The target was a type II toxin-antitoxin system HicB family antitoxin from Vampirovibrio sp.

Target sequence: MSNSNEKNLEYYLALPWSFSIEKKNDAGEYYFARVNELKCFTHGQTADEAMKNIMEALQLHIEASIEDGTPIQEPPKPEEFKGQIAYRTKPEKHYQIAKEANRRNISINKLIDQAVDSVISA

Starting antibody Fv, numbered sequentially along each chain: VH: QVQLQQSGAEVMKPGASVKISCKGTGYKKTFLSMEWVKQRPGHGLERIGEIHPNLGTINYNEKFRGKATFTADKSSKTAYMQLSSLTSEDSAVYYCARIGYGPYTLDYWGQGTSVTVSS VL: DVLMTQTPLSLPVSLGDQASISCRSSQSLLDSNGYTYLEWYLQKPGQSPKLLIYKLSNRFSGVPDRFSGSGSGTDFTLKISRVEAEDLGVYYCFQSLTLPFTFGGGTKLEIK

Nothing was measured in a lab: every structure was predicted, and every effect was judged from the model's score for the interface.

## Trial 1: heavy G102, light T98

Heavy G102→A in CDR-H3 was paired with light T98→G in CDR-L3. The glycine's backbone had hydrogen-bonded to target K39 and H61, and the threonine had bonded to target E22 and K24.

Predicted affinity fell sharply, leaving the starting design as the incumbent. The model could not place the variant reliably. Alanine may have crowded a close backbone approach, and glycine removed a bonding hydroxyl, but the two effects could not be separated.

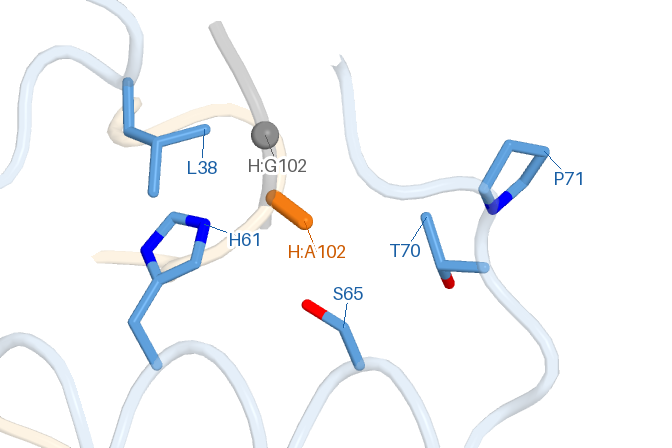
Heavy G102→A near target L38, H61, S65, T70 and P71, with the old side chain gray, the new one orange and target residues blue. Here and below, any dashes link polar atoms that lie close in one sampled model; the text follows the consensus of the predictions, so the two can differ.

## Trial 2: heavy T105

Heavy T105→S removed a methyl group from a CDR-H3 residue that had both hydrogen-bonded to target K39 and rested against it.

The variant was superior by the score and became the incumbent. Serine still lay against K39, but that hydrogen bond was gone, as was one between heavy Y101 and target D68. These contacts did not explain the gain.

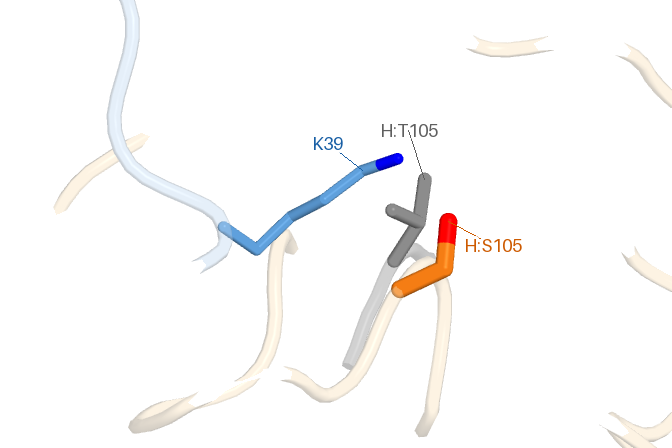
Heavy T105→S beside target K39.

## Trial 3: light S96, light F101

Light S96→E and light F101→L both altered CDR-L3. The serine had hydrogen-bonded to target K39, while the phenylalanine had sat against target F32 and F41.

Predicted affinity fell, and neither substitution was kept. Glutamate formed a salt bridge with K39, touched F41 and made a backbone bond to target R34. However, leucine reached only F41, and light D31 and Y37 lost their polar links to R34. Those losses may have outweighed a sensible charge pairing.

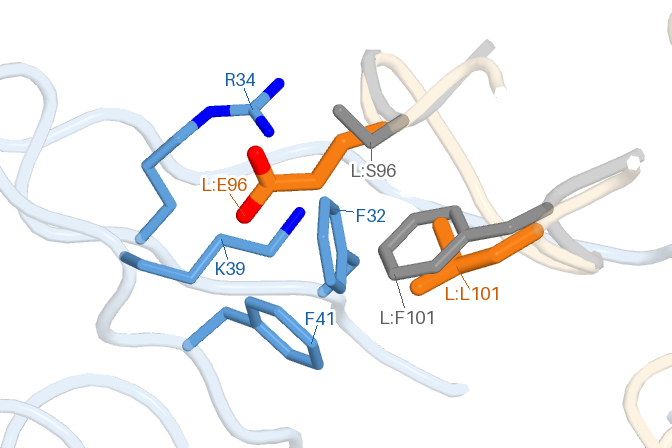
Light S96→E and F101→L with target F32, R34, K39 and F41.

## Trial 4: heavy L55, heavy P103

Heavy L55→K came with heavy P103→S. The CDR-H2 leucine had nestled against E56, A57 and L60 on a target helix, whereas the CDR-H3 proline had only brushed target E37, L38, K39 and Q73.

This pair was far inferior by the score and was dropped. No dependable binding arrangement emerged. A charge on a largely nonpolar patch seemed the likelier problem, even with E56 nearby, although the lysine was not tested alone.

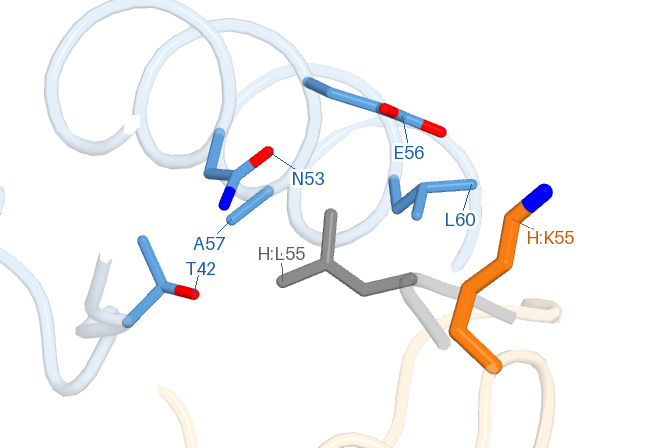
Heavy L55→K, with the variant laid onto the earlier design's pose, near target T42, N53, E56, A57 and L60.

## Trial 5: light D31

Light D31→N neutralized a CDR-L1 aspartate that had formed a salt bridge with target R34.

The incumbent stayed, because predicted affinity fell. Asparagine only grazed target S20, R34 and N36. Light Y37 also lost its hydrogen bond to R34, although the backbone of light S96 gained one. Since the two side chains are so similar in shape, the negative charge was probably what mattered.

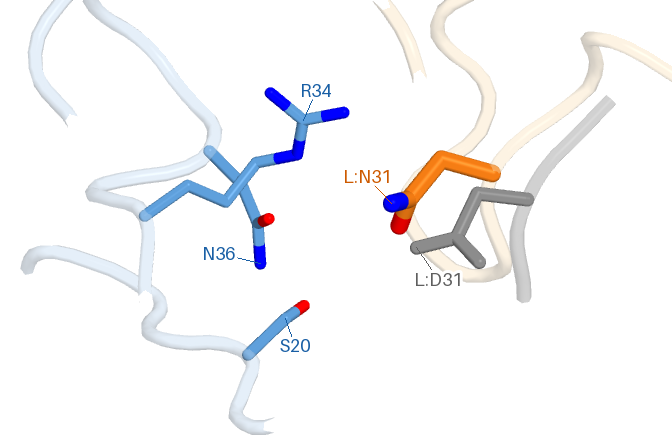
Light D31→N near target S20, R34 and N36.

## Trial 6: heavy I99, light Y37

Heavy I99→L in CDR-H3 accompanied light Y37→P in CDR-L1. The isoleucine had leaned on target K39 and F41. The tyrosine had lain against target R34 and hydrogen-bonded to both R34 and N36.

A steep fall in predicted affinity ruled the pair out. Leucine kept the isoleucine's partners, but proline had only faint contact with K39. The light D31 salt bridge and a bond from light N33 to target N36 vanished too, suggesting that proline had disrupted the loop's polar network.

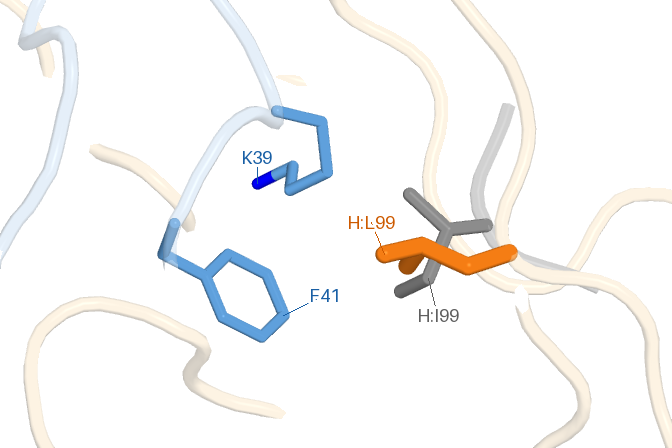
Heavy I99→L beside target K39 and F41.

## Trial 7: heavy L32, light Y35

Heavy L32→P was combined with light Y35→M. The CDR-H1 leucine had covered target L60, H61 and A64, and the CDR-L1 tyrosine had rested on target N36 and E37.

By the score, the variant was inferior to the incumbent and went no further. Proline held no consistent contact, methionine retained only E37, and light N33 lost its bond to N36. New contacts from heavy T30, H52 and Y104 apparently could not offset the reduced coverage at both sites.

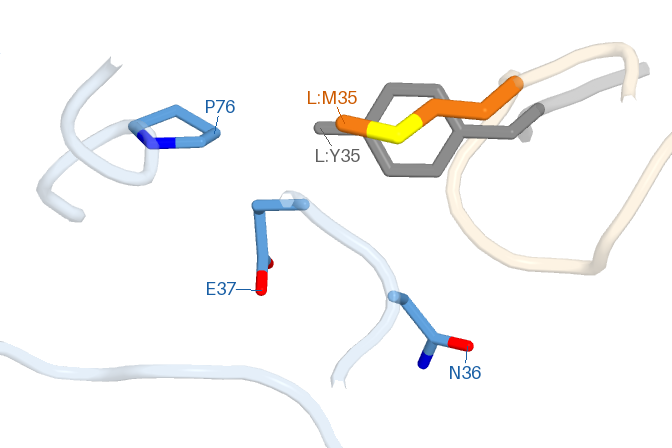
Light Y35→M near target N36, E37 and P76.

## Trial 8: heavy Y104

Heavy Y104→F took the hydroxyl off a CDR-H3 tyrosine that had scarcely reached target K39.

Predicted affinity was essentially unchanged, so the incumbent kept its tyrosine. Phenylalanine was equally peripheral, and heavy Y101 regained its bond to target D68 without evident benefit. The hydroxyl at heavy 104 seemed to contribute little.

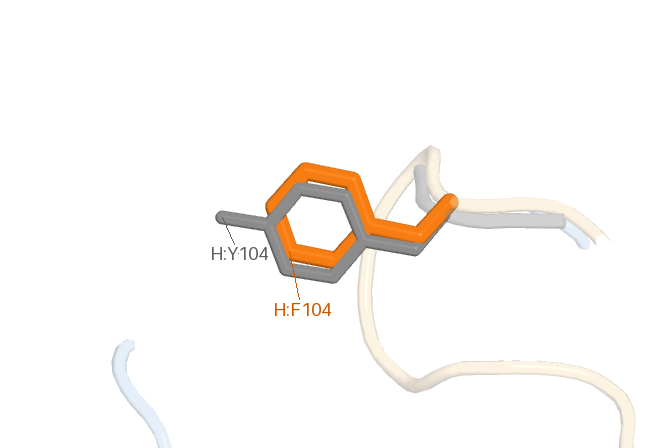
Heavy Y104→F, with no target residue close enough to be drawn.

## Trial 9: heavy E50

Heavy E50→S shortened and neutralized a CDR-H2 side chain that had pressed against target F41.

The score put the two designs about level, and the substitution was not adopted. Serine made only marginal contact with F41. Glutamate is not a natural partner for an aromatic face, so its contact may have been worth little.

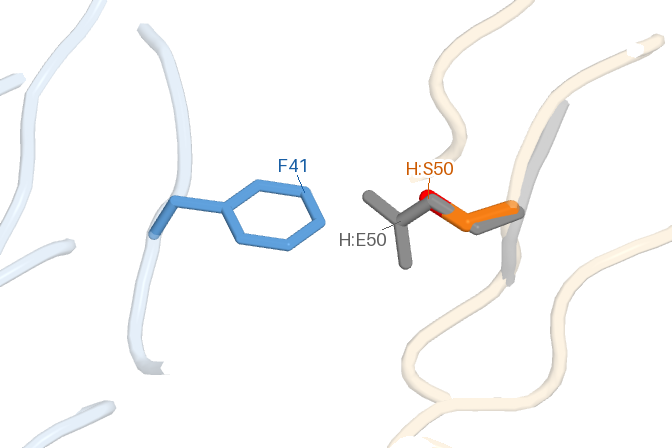
Heavy E50→S beside target F41.

## Trial 10: heavy L55, light K55

Heavy L55→N was tried with light K55→E. The leucine had contacted target E56, A57 and L60, while the CDR-L2 lysine had hydrogen-bonded to the backbone of target N36 and E37.

Predicted affinity fell, and the incumbent stood. The antibody shifted on the target: asparagine bonded to H43 and Q45, glutamate just skimmed K39, and heavy L32 left L60 and A64. Glutamate cannot donate hydrogen bonds as lysine does, and asparagine gave up nonpolar contact with the helix, so either could have been responsible.

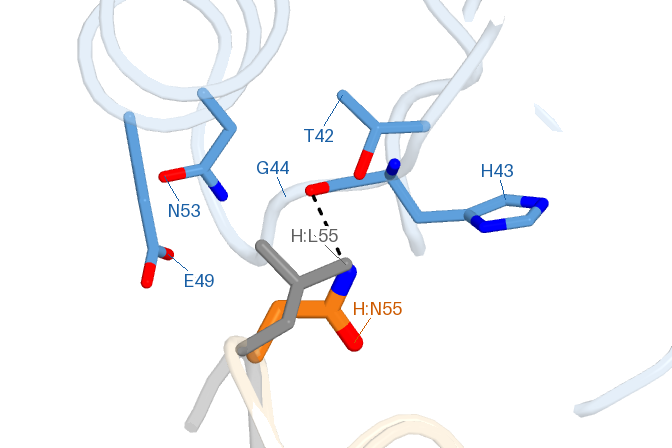
Heavy L55→N, with the old binder laid onto the new pose, near target T42, H43, G44, E49 and N53.

## Trial 11: heavy G102

Heavy G102→W put the largest side chain where glycine had made backbone bonds to target K39 and H61.

The result was greatly inferior by the score and was discarded. Tryptophan lay against target T70 and P71, and both backbone bonds were lost. Heavy L32 came away from the target helix, and heavy I99 from K39. Together with the alanine variant, this suggested that the close approach left little room for a side chain.

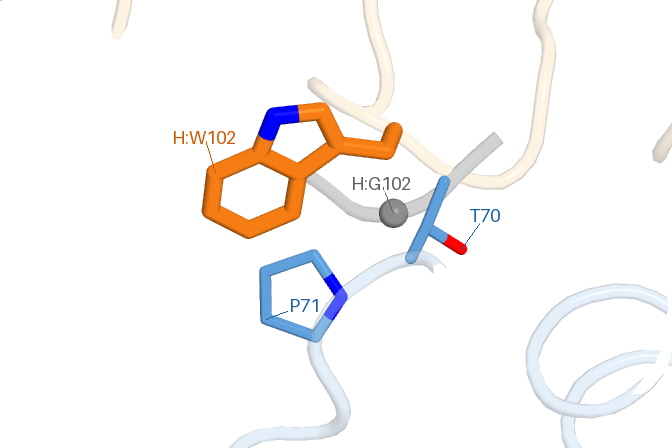
Heavy G102→W, with the old binder laid onto the new pose, beside target T70 and P71.

## Trial 12: heavy N54, light F101

Heavy N54→L in CDR-H2 joined light F101→M. The asparagine had touched target L60, and the phenylalanine had spanned target F32 and F41.

Predicted affinity dropped a long way, and both substitutions were left behind. With no trustworthy placement, there were no contacts to explain why. Leucine might seem to suit L60, but it could have disturbed its own loop, while flexible methionine may have been a poor stand-in for a ring.

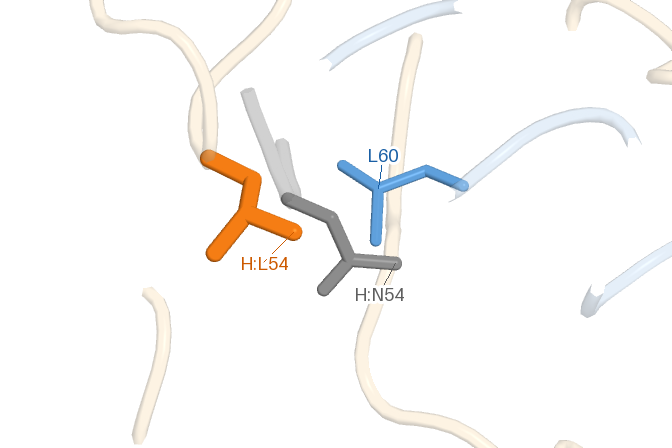
Heavy N54→L beside target L60.

## Trial 13: heavy Y101, light F101

Heavy Y101→F was paired with light F101→V. The CDR-H3 tyrosine had stretched across target A64, S65, D68 and T70, and the light-chain ring had contacted target F32 and F41.

The score rated this variant far inferior, so the incumbent remained. The antibody moved, leaving the new heavy-chain phenylalanine against H61 and A64, and valine hardly touching F41. All three replacements of light F101 had accompanied a decline, which suggested that its ring mattered, though none was made alone.

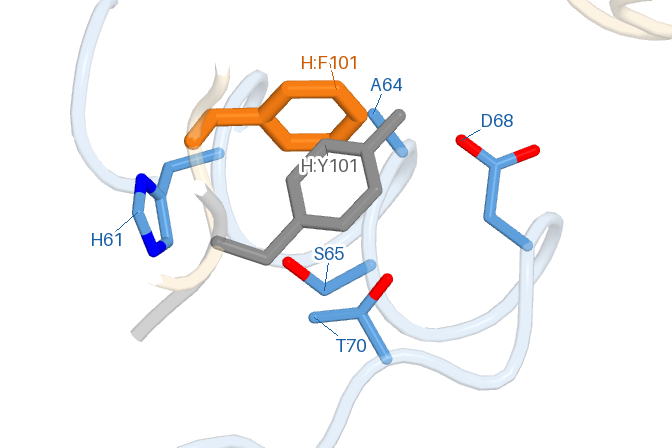
Heavy Y101→F with target H61, A64, S65, D68 and T70.

## Trial 14: heavy P103, light S96

Heavy P103→S came with light S96→D. The proline had made only glancing contact with target E37, L38, K39 and Q73, and the light-chain serine had hydrogen-bonded to K39.

Predicted affinity rose, and the pair entered the incumbent. Aspartate formed a salt bridge with K39, while the new heavy-chain serine merely brushed target P71. The backbone of heavy G102 gained a bond to target S65, and light N33 gained one to target S18. Charge pairing may have helped, as may a more flexible CDR-H3, but neither was isolated. Unlike the earlier glutamate variant, this one also retained light F101.

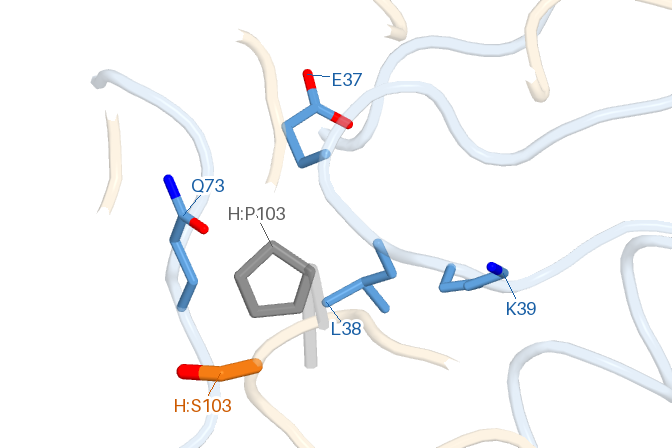
Heavy P103→S near target E37, L38, K39 and Q73.

## What the predictions favor

The best design carried heavy P103→S, heavy T105→S and light S96→D. It was far superior to the start by the score, although its modelled interface was only moderately confident.

Final sequences: VH: QVQLQQSGAEVMKPGASVKISCKGTGYKKTFLSMEWVKQRPGHGLERIGEIHPNLGTINYNEKFRGKATFTADKSSKTAYMQLSSLTSEDSAVYYCARIGYGSYSLDYWGQGTSVTVSS VL: DVLMTQTPLSLPVSLGDQASISCRSSQSLLDSNGYTYLEWYLQKPGQSPKLLIYKLSNRFSGVPDRFSGSGSGTDFTLKISRVEAEDLGVYYCFQDLTLPFTFGGGTKLEIK

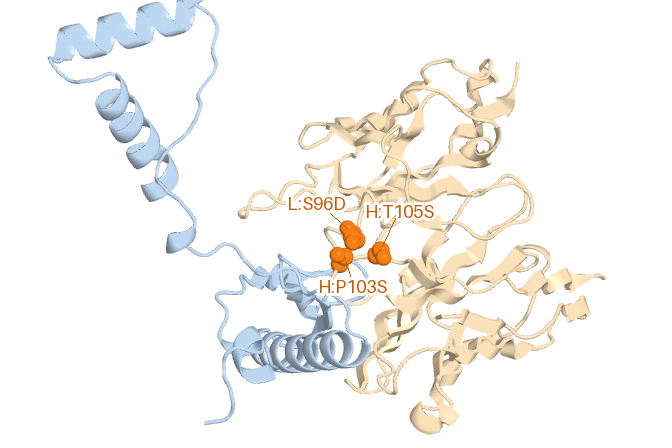
The whole final complex, with the target pale blue, the binder pale orange and side chains that differ from the start shown as orange spheres.

Around target K39, the predictions favored acidic partners: light D96 and the native light E39 both formed salt bridges with it in the final model. In CDR-H3 they favored glycine at heavy 102 and serine at heavy 105, with serine at heavy 103 supported only as part of a pair. Aspartate was preferred to asparagine at light 31, near target R34, although that salt bridge was absent from the final model.

Evidence from paired substitutions supported keeping nonpolar heavy L32 and L55 and aromatic heavy Y101 along the target helix, and the light F101 ring against target F32 and F41. It also pointed to light Y37 and K55 as hydrogen-bond donors for the target's R34–N36 stretch. Heavy 50 and 104 each tolerated the one change tried.

The changes to avoid, on these predictions, were bulk at heavy 102 and loss of charge at light 31, and less certainly polar residues at heavy 55, prolines at heavy 32 or light 37, and nonaromatic residues at light 101.